# Nanobody mutations against a Sphingobacterium lipocalin-like protein

The target is a lipocalin-like protein from Sphingobacterium.

Target sequence: MITQLQKQYGGTWIDRKTTRCLQITFDNDQFVTIIDWTRKYQSREHGDVYKAYIKKDTLVMPEDKDHHAPYSEITIENNKLIYRTKSTGIQKISIWDKQVFSRK

Starting nanobody, numbered sequentially along the chain: EVQLQASGGGLVQPGGSLRLSCAASGIYVGYKVMSWYRQAPGKQREVVATIFTDGDTIYQDSVEGRFTISRDMAKNTVYLQMNSLKPEDTAVYFCNAFSLRSTTDDYWGQGTQVTVSS

Backbone model:
Amino acid sequence: MITQLQKQYGGTWIDRKTTRCLQITFDNDQFVTIIDWTRKYQSREHGDVYKAYIKKDTLVMPEDKDHHAPYSEITIENNKLIYRTKSTGIQKISIWDKQVFSRK
Amino acid sequence: EVQLQASGGGLVQPGGSLRLSCAASGIYVGYKVMSWYRQAPGKQREVVATIFTDGDTIYQDSVEGRFTISRDMAKNTVYLQMNSLKPEDTAVYFCNAFSLRSTTDDYWGQGTQVTVSS
Repeated sequence: MITQLQKQYGGTWIDRKTTRCLQITFDNDQFVTIIDWTRKYQSREHGDVYKAYIKKDTLVMPEDKDHHAPYSEITIENNKLIYRTKSTGIQKISIWDKQVFSRK
Repeated sequence: EVQLQASGGGLVQPGGSLRLSCAASGIYVGYKVMSWYRQAPGKQREVVATIFTDGDTIYQDSVEGRFTISRDMAKNTVYLQMNSLKPEDTAVYFCNAFSLRSTTDDYWGQGTQVTVSS
């Protein structure tokens, strides 16, 4: 199970429009590490490093009010990595921001 | 200084129960992702159970239904209730605290030995 998810998610992904890159590495059967940088502005070594947990076939980053970080999910759909972030705006409308990545 | 003190290990017969405790100081368990890991001789350390800041839990497949992770915010302590213990549960168990959004605060406790044997 974990080996199949590693094949699906593992490695480096890019949104070529923004040059945002995600490198995903599996730590164990519950957590992954994500290195997140924008190639146009920074190197991988200076990117943000954070973790997600594995919930079935989805990588989940729960809302973290202490770090002002919204809930996010990462899935794979049609060989694309889909990064969805839930809006935490003042409006009562729950909105998903979506960013699509291809394998690099 | 952050300290995680794991205790409650011991020798138990198959089918028995143990409750592990992880008393924390220098952090609040409610602000961290708290996990129990285990390591059997000759094997890699593996995550067993995790409780998130919102109280959601996840478990390794082999322990789901038998083990329960919980926390007591007033005592700043995390627990692992281990029921229906099997010989394959024999390992050193470690308490871990970290944050998904910041990887600089990754803390480990000393291990406590659990031995399941006739």

All structures and effects on binding here are a model's predictions, not measurements.

## Val33Tyr + Phe98Trp

The nanobody's Val33 (CDR1) and Phe98 (CDR3) both rest on the target's Phe31, and Phe98 also touches Lys51. What's the verdict on Val33Tyr + Phe98Trp?

Result: Unfavourable, with weaker predicted binding. The mutant finds no reliable position on the target. Two larger side chains may crowd Phe31, though either could be responsible. The starting design remains the parent, the best design so far.

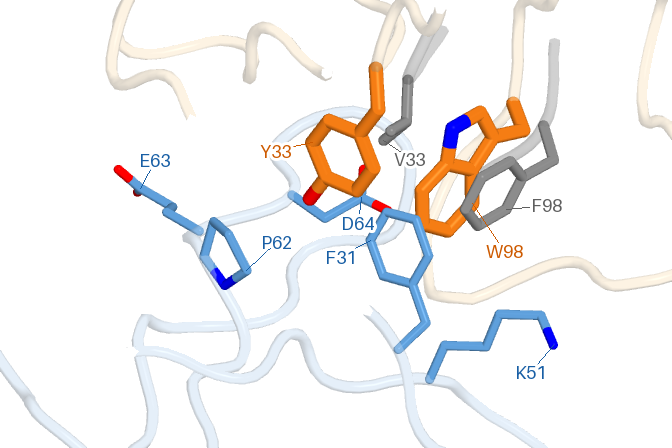
Val33Tyr + Phe98Trp near target Phe31 and Lys51, with old side chains gray, new ones orange and target residues blue. In every panel, a dashed line is a polar contact in that particular model; the text follows the consensus of the predictions, so the two can differ.

## Ile58Leu

Ile58, in the binder's CDR2, lies against the target's Gln30 and Tyr53. Relative to the parent, would Ile58Leu be expected to raise or lower binding?

Result: Neither; it would likely leave binding unchanged. Leucine, an equally hydrophobic isomer, touches the same two residues. The parent stays.

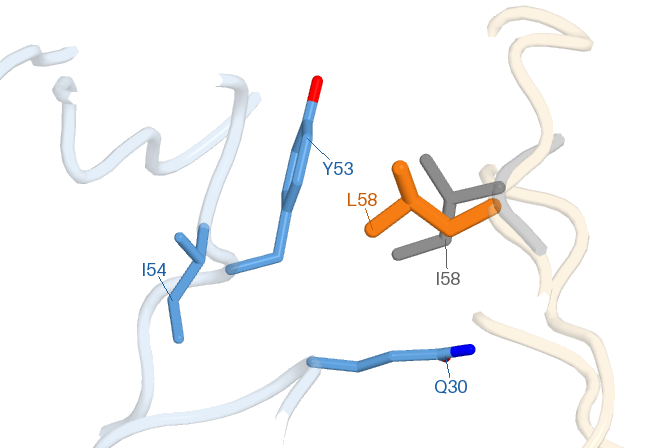
Ile58Leu beside target Gln30 and Tyr53.

## Ile58Leu + Arg101Trp

Binder Ile58 touches target Gln30 and Tyr53. In CDR3, Arg101 hydrogen-bonds to the target backbone at Met61, Pro62 and Pro70 and lies against Met61, Asp64, His67 and Ala69. Does Ile58Leu + Arg101Trp enhance predicted affinity?

Result: No, it is comparable, and the parent stays. Leu58 keeps the same partners. Trp101 gives up the hydrogen bonds but retains the packing and adds target Tyr50, so its broad ring may repay the loss.

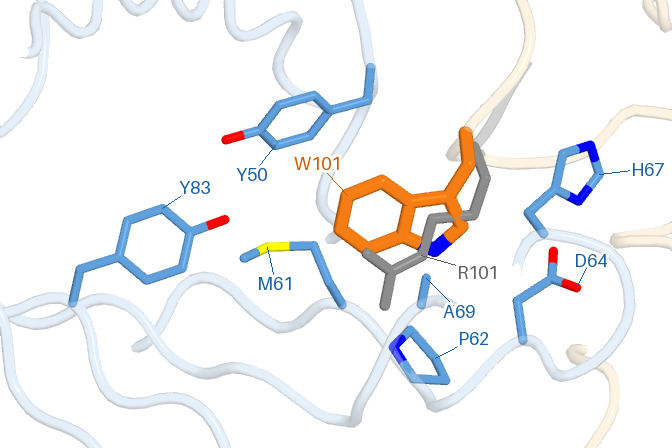
Arg101Trp among target Tyr50, Met61, Asp64, His67 and Ala69.

## Asp56Phe + Thr103Phe

The binder's Asp56 (CDR2) grazes target Tyr53 and Lys55, while Thr103 (CDR3) meets target Val49. Weaker or stronger: the binder with Asp56Phe + Thr103Phe?

Result: Weaker in the prediction, so both are dropped. Phe56 settles against Tyr53 and Lys55, and Phe103 reaches Lys51 as well as Val49. The extra contact does not explain the decline; removing a negative charge near Lys55 may contribute.

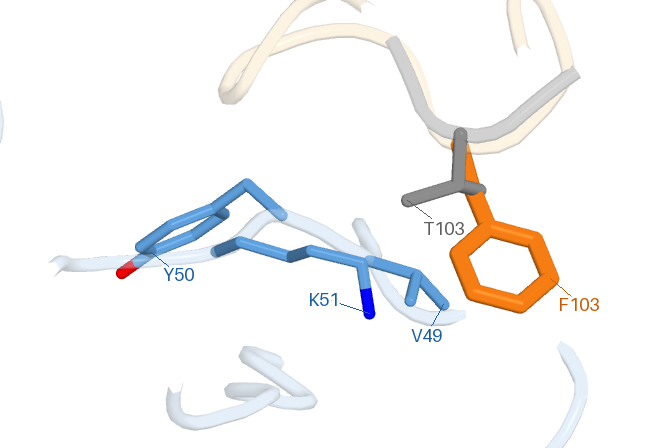
Thr103Phe beside target Val49 and Lys51.

## Tyr31His

Tyr31, in the binder's CDR1, only brushes target Asp66. What's the verdict on Tyr31His?

Result: Neutral, with predicted binding unchanged. Histidine is just as marginal a contact, which probably explains the tolerance. Binder Asp56 gains a hydrogen bond to target Tyr53 without evident benefit, and the parent stays.

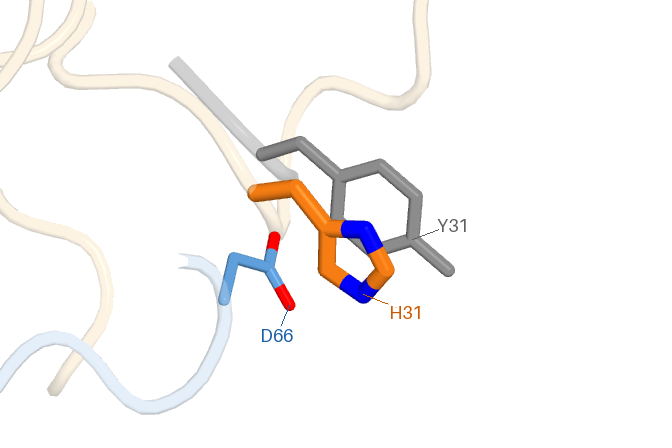
Tyr31His near target Asp66.

## Val33Thr + Phe52Ala + Asp105Glu

Binder Val33 touches target Phe31, Phe52 (CDR2) touches both Phe31 and Tyr53, and Asp105 (CDR3) has no steady partner. Would Val33Thr + Phe52Ala + Asp105Glu be expected to raise or lower binding?

Result: Raise it, most likely, and this mutant becomes the parent. Thr33 keeps Phe31, Ala52 retains only Tyr53, and the longer Glu105 hydrogen-bonds to target His67. Binder Asp54 now meets target Pro62, and Asp56 hydrogen-bonds to Tyr53. Removing a bulky ring may let CDR2 settle better, but the credit cannot be divided among the three.

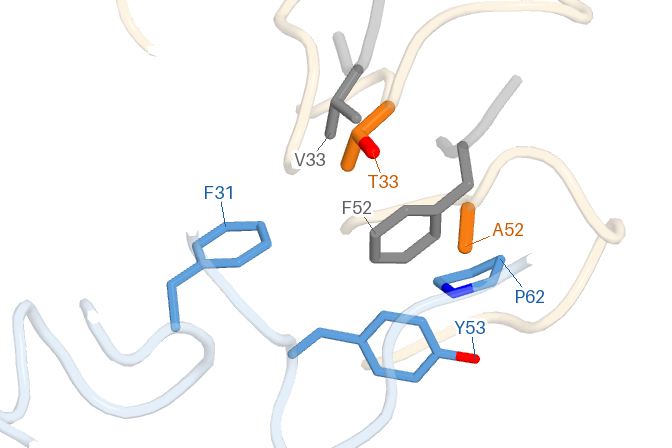
Val33Thr and Phe52Ala near target Phe31, Tyr53 and Pro62.

## Phe98Tyr

Binder Phe98 sits against target Phe31 and Lys51. Does Phe98Tyr show enhanced predicted affinity over the parent?

Result: No, it is sharply diminished, and the mutation is dropped. Tyr98 keeps Lys51 but loses Phe31, and binder Leu100 loses target Ala52. The site may have no room for even an added hydroxyl, which would also fit the earlier mutant with tryptophan here.

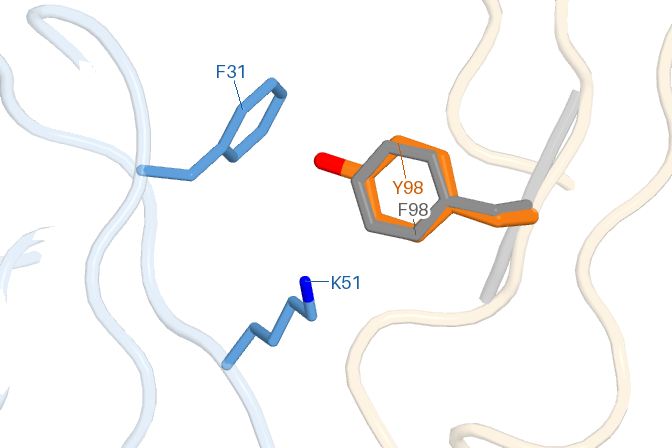
Phe98Tyr beside target Phe31 and Lys51.

## Thr50Ser + Asp54Asn

In the binder's CDR2, Thr50 hydrogen-bonds to target Gln30 and touches Phe31, while Asp54 rests on target Pro62. Weaker or stronger: the binder with Thr50Ser + Asp54Asn?

Result: Much weaker, by prediction, and the parent stays. The nanobody docks differently: Ser50 meets target His68, while Asn54 touches Pro70, Thr85 and Ser87 and hydrogen-bonds to the Lys86 backbone. Losing a methyl group, a charge or both apparently undermines the original arrangement.

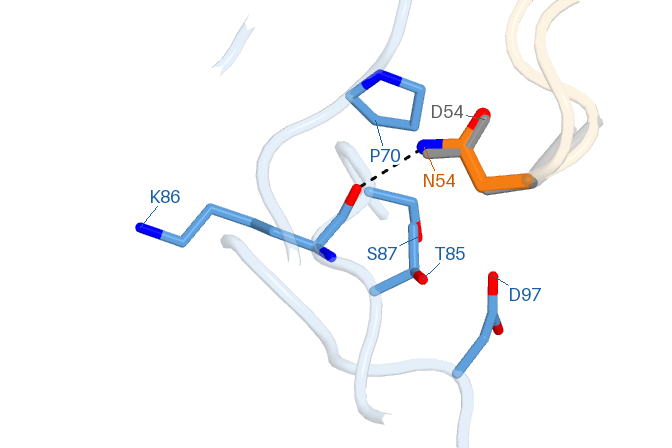
Asp54Asn near target Pro70, Thr85, Lys86 and Ser87, with the old binder laid onto the new pose.

## Ile58Leu

Binder Ile58 still lies against target Gln30 and Tyr53, now in a parent carrying Thr33, Ala52 and Glu105. What's the verdict on Ile58Leu here?

Result: Favourable: predicted binding improves, and Leu58 joins the parent. Its partners are unchanged, so the contacts do not explain the gain. Since the same mutation was neutral earlier, its value may depend on its surroundings, such as the smaller residue at binder position 52.

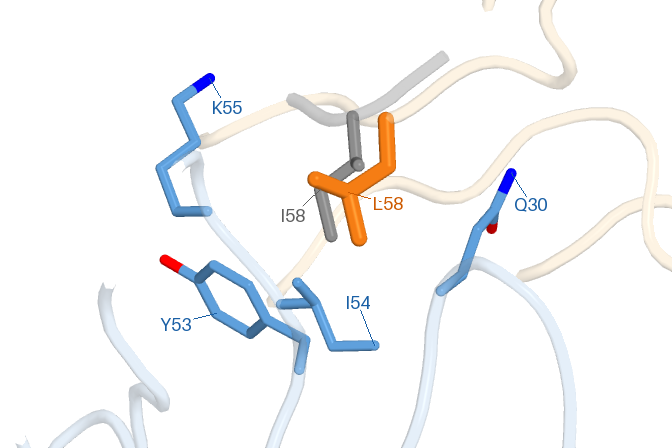
Ile58Leu near target Gln30, Tyr53 and Lys55.

## Thr53Trp + Ser99Asn

Binder Thr53 (CDR2) skims target Pro62 and Glu63, and Ser99 (CDR3) hydrogen-bonds to target Asp64. Would Thr53Trp + Ser99Asn be expected to raise or lower binding?

Result: Lower it greatly, most likely, so neither is kept. Trp53 covers Pro62, Glu63 and Asp64 and hydrogen-bonds to the Glu63 backbone. Asn99 bonds to target His67 instead of Asp64, while binder Arg101 and Glu105 both lose His67. The new contacts seem to cost CDR3 its established hold on this loop.

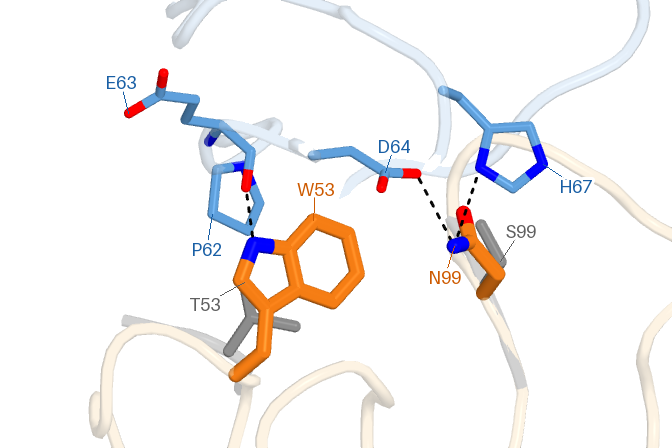
Thr53Trp + Ser99Asn along target Pro62, Glu63, Asp64 and His67.

## Ser99Gln + Leu100Met + Arg101Thr

Binder Ser99 hydrogen-bonds to target Asp64. Leu100 touches target Phe31, Lys51, Ala52 and Pro62 and pairs backbone to backbone with Lys51. Arg101 packs into the target's Met61 to Pro70 stretch, bonding to its backbone. Does Ser99Gln + Leu100Met + Arg101Thr enhance predicted affinity?

Result: No, it is diminished, and the parent stays. Gln99 keeps Asp64 and adds His67; Met100 keeps leucine's contacts and adds Tyr53. Thr101 reaches only Asp64, with a hydrogen bond, and His67, which binder Ser102 and Glu105 lose. Threonine may be too short to fill arginine's place, though it is not tested alone.

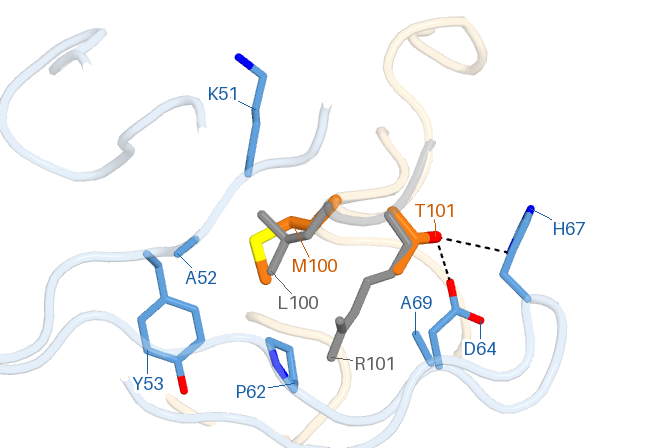
Leu100Met and Arg101Thr near target Lys51, Tyr53, Asp64 and His67.

## Lys32Asn

Lys32, in the binder's CDR1, has no lasting contact with the target. Weaker or stronger: the binder with Lys32Asn?

Result: Weaker, as modelled, so Lys32 stays. Asparagine also has no steady partner, yet binder Asp54 and Asp56 lose contacts with target Tyr53, and Glu105 loses its bond to His67. The effect looks indirect, perhaps through loop shape or charge.

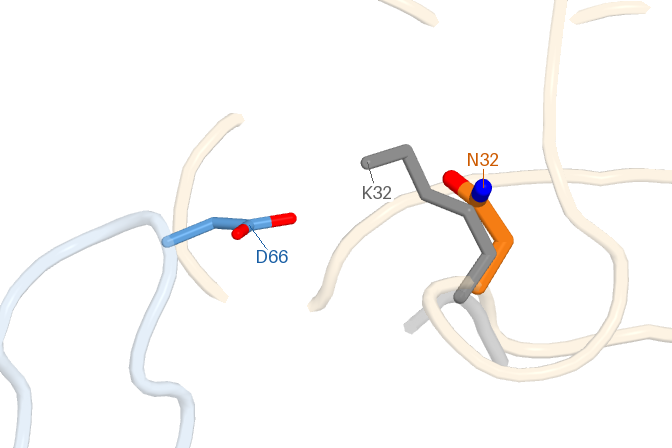
Lys32Asn near target Asp66.

## Thr33Ile + Leu58Glu

Binder Thr33 touches target Phe31, and Leu58 touches Gln30 and Tyr53. What's the verdict on Thr33Ile + Leu58Glu?

Result: Very unfavourable, with much weaker predicted binding and no dependable docked structure. Glutamate puts a charge where hydrophobic side chains have served, and isoleucine adds bulk beside Phe31. Either could be the cause, and both are dropped.

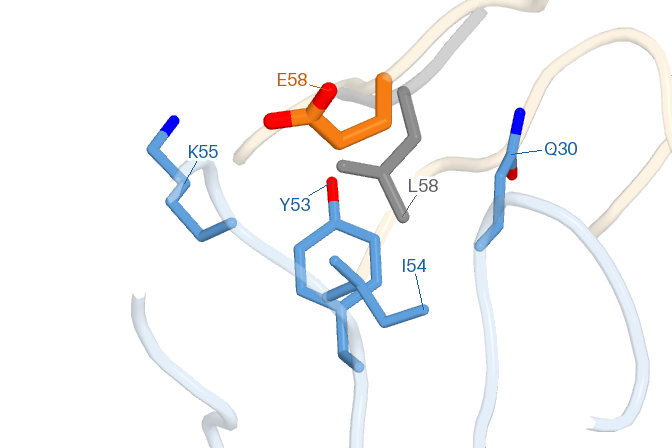
Leu58Glu near target Gln30 and Tyr53.

## Tyr31Thr + Arg101Trp

Binder Tyr31 now rests on target Asp66. Arg101 still bonds to the target backbone and touches Met61, Asp64, His67 and Ala69. Would Tyr31Thr + Arg101Trp be expected to raise or lower binding?

Result: Raise it, most likely, making this the new parent. Thr31 hardly reaches Asp66, while Trp101 again trades hydrogen bonds for packing that includes target Tyr50. Target Tyr53 exchanges binder Asp54 and Asp56 for new partners: packing and a hydrogen bond with Thr33, and a backbone hydrogen bond with binder Thr53. Trp101 brought no gain earlier, so the benefit may come from Thr31, the combination or the changed parent.

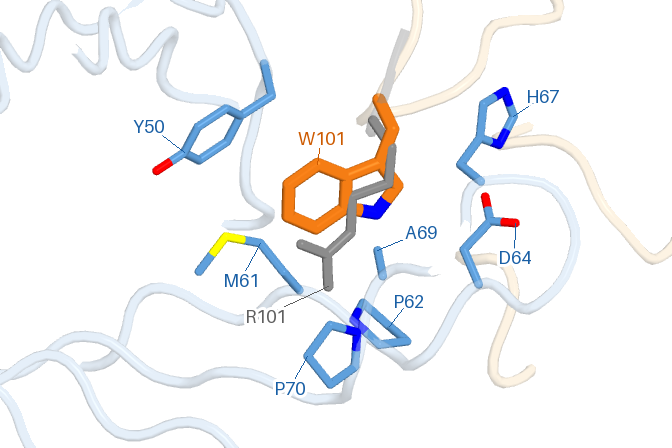
Arg101Trp among target Tyr50, Met61, Asp64, His67 and Ala69.

## Thr50Tyr + Asp56Thr

Binder Thr50 hydrogen-bonds to target Gln30 and touches Phe31, while Asp56 forms a salt bridge with target Lys55. Does Thr50Tyr + Asp56Thr enhance predicted affinity?

Result: No, it is greatly diminished, with no convincing placement on the target. Tyrosine may be too bulky at position 50, and threonine cannot form the salt bridge. Their effects cannot be separated, and the parent stays.

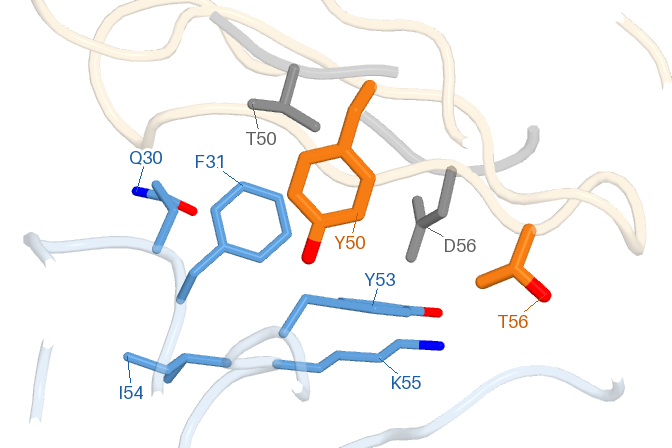
Thr50Tyr + Asp56Thr near target Gln30, Phe31 and Lys55.

## Thr33Asn + Ser99Leu + Thr103Ile

Binder Thr33 touches target Phe31 and Tyr53 and hydrogen-bonds to the latter. Ser99 now only grazes target Asp64 and His67, and Thr103 meets Val49. Weaker or stronger: the binder with Thr33Asn + Ser99Leu + Thr103Ile?

Result: Much weaker in the prediction, so none is kept. Asn33 holds Tyr53 but loses Phe31, Leu99 merely brushes His67, and Ile103 adds Lys51. Binder Thr53, Leu100 and Glu105 lose their links to target Tyr53, Ala52 and His67, respectively. These scattered losses suggest a poorer overall fit.

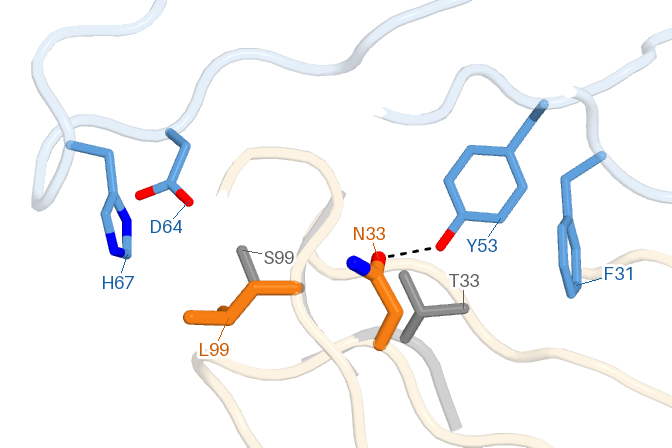
Thr33Asn and Ser99Leu near target Phe31, Tyr53, Asp64 and His67.

## What does this target want from a binder?

The best design carries Tyr31Thr + Val33Thr + Phe52Ala + Ile58Leu + Arg101Trp + Asp105Glu. It is predicted to bind far better than the start, with a confidently modelled interface.

Final sequence: EVQLQASGGGLVQPGGSLRLSCAASGIYVGTKTMSWYRQAPGKQREVVATIATDGDTLYQDSVEGRFTISRDMAKNTVYLQMNSLKPEDTAVYFCNAFSLWSTTEDYWGQGTQVTVSS

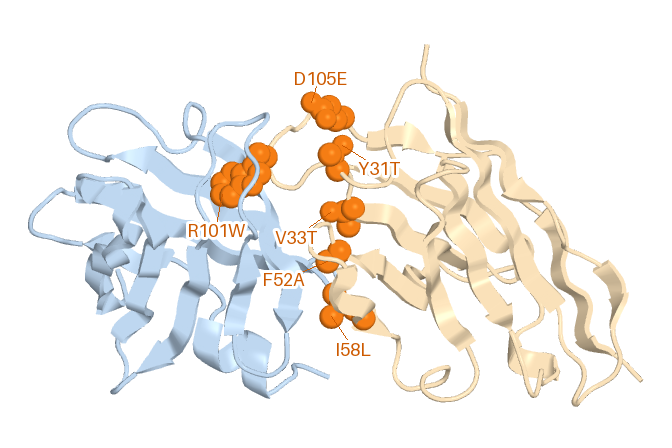
The final complex, with the target pale blue, the binder pale orange and side chains that differ from the start as orange spheres.

Around target Phe31 and Tyr53, the predictions favor compact binder residues (Thr33, Thr50 and Ala52) alongside hydrophobic Leu58 and Phe98. The threonines offer both packing and hydrogen bonds, Thr33 to Tyr53 and Thr50 to Gln30. Framework Val47 and the Val48 backbone also engage Gln30.

In CDR3, they favor hydrophobic Leu100, its backbone paired with target Lys51, and a large residue at 101, tryptophan or arginine, reaching Met61 and Ala69. Acidic binder residues supply further polar contacts: Asp54 and Asp56 form salt bridges with target Lys55, and Glu105 hydrogen-bonds to His67.

The predictions discourage tyrosine at binder position 98 and asparagine at 32, each tested alone. With less certainty, because the mutations come in groups, they disfavor added bulk at 33, 50, 53, 99 or 103, a charge at 58, and loss of the CDR2 aspartates. Extra contacts alone are a poor guide, especially when existing ones with target Phe31 or His67 are lost.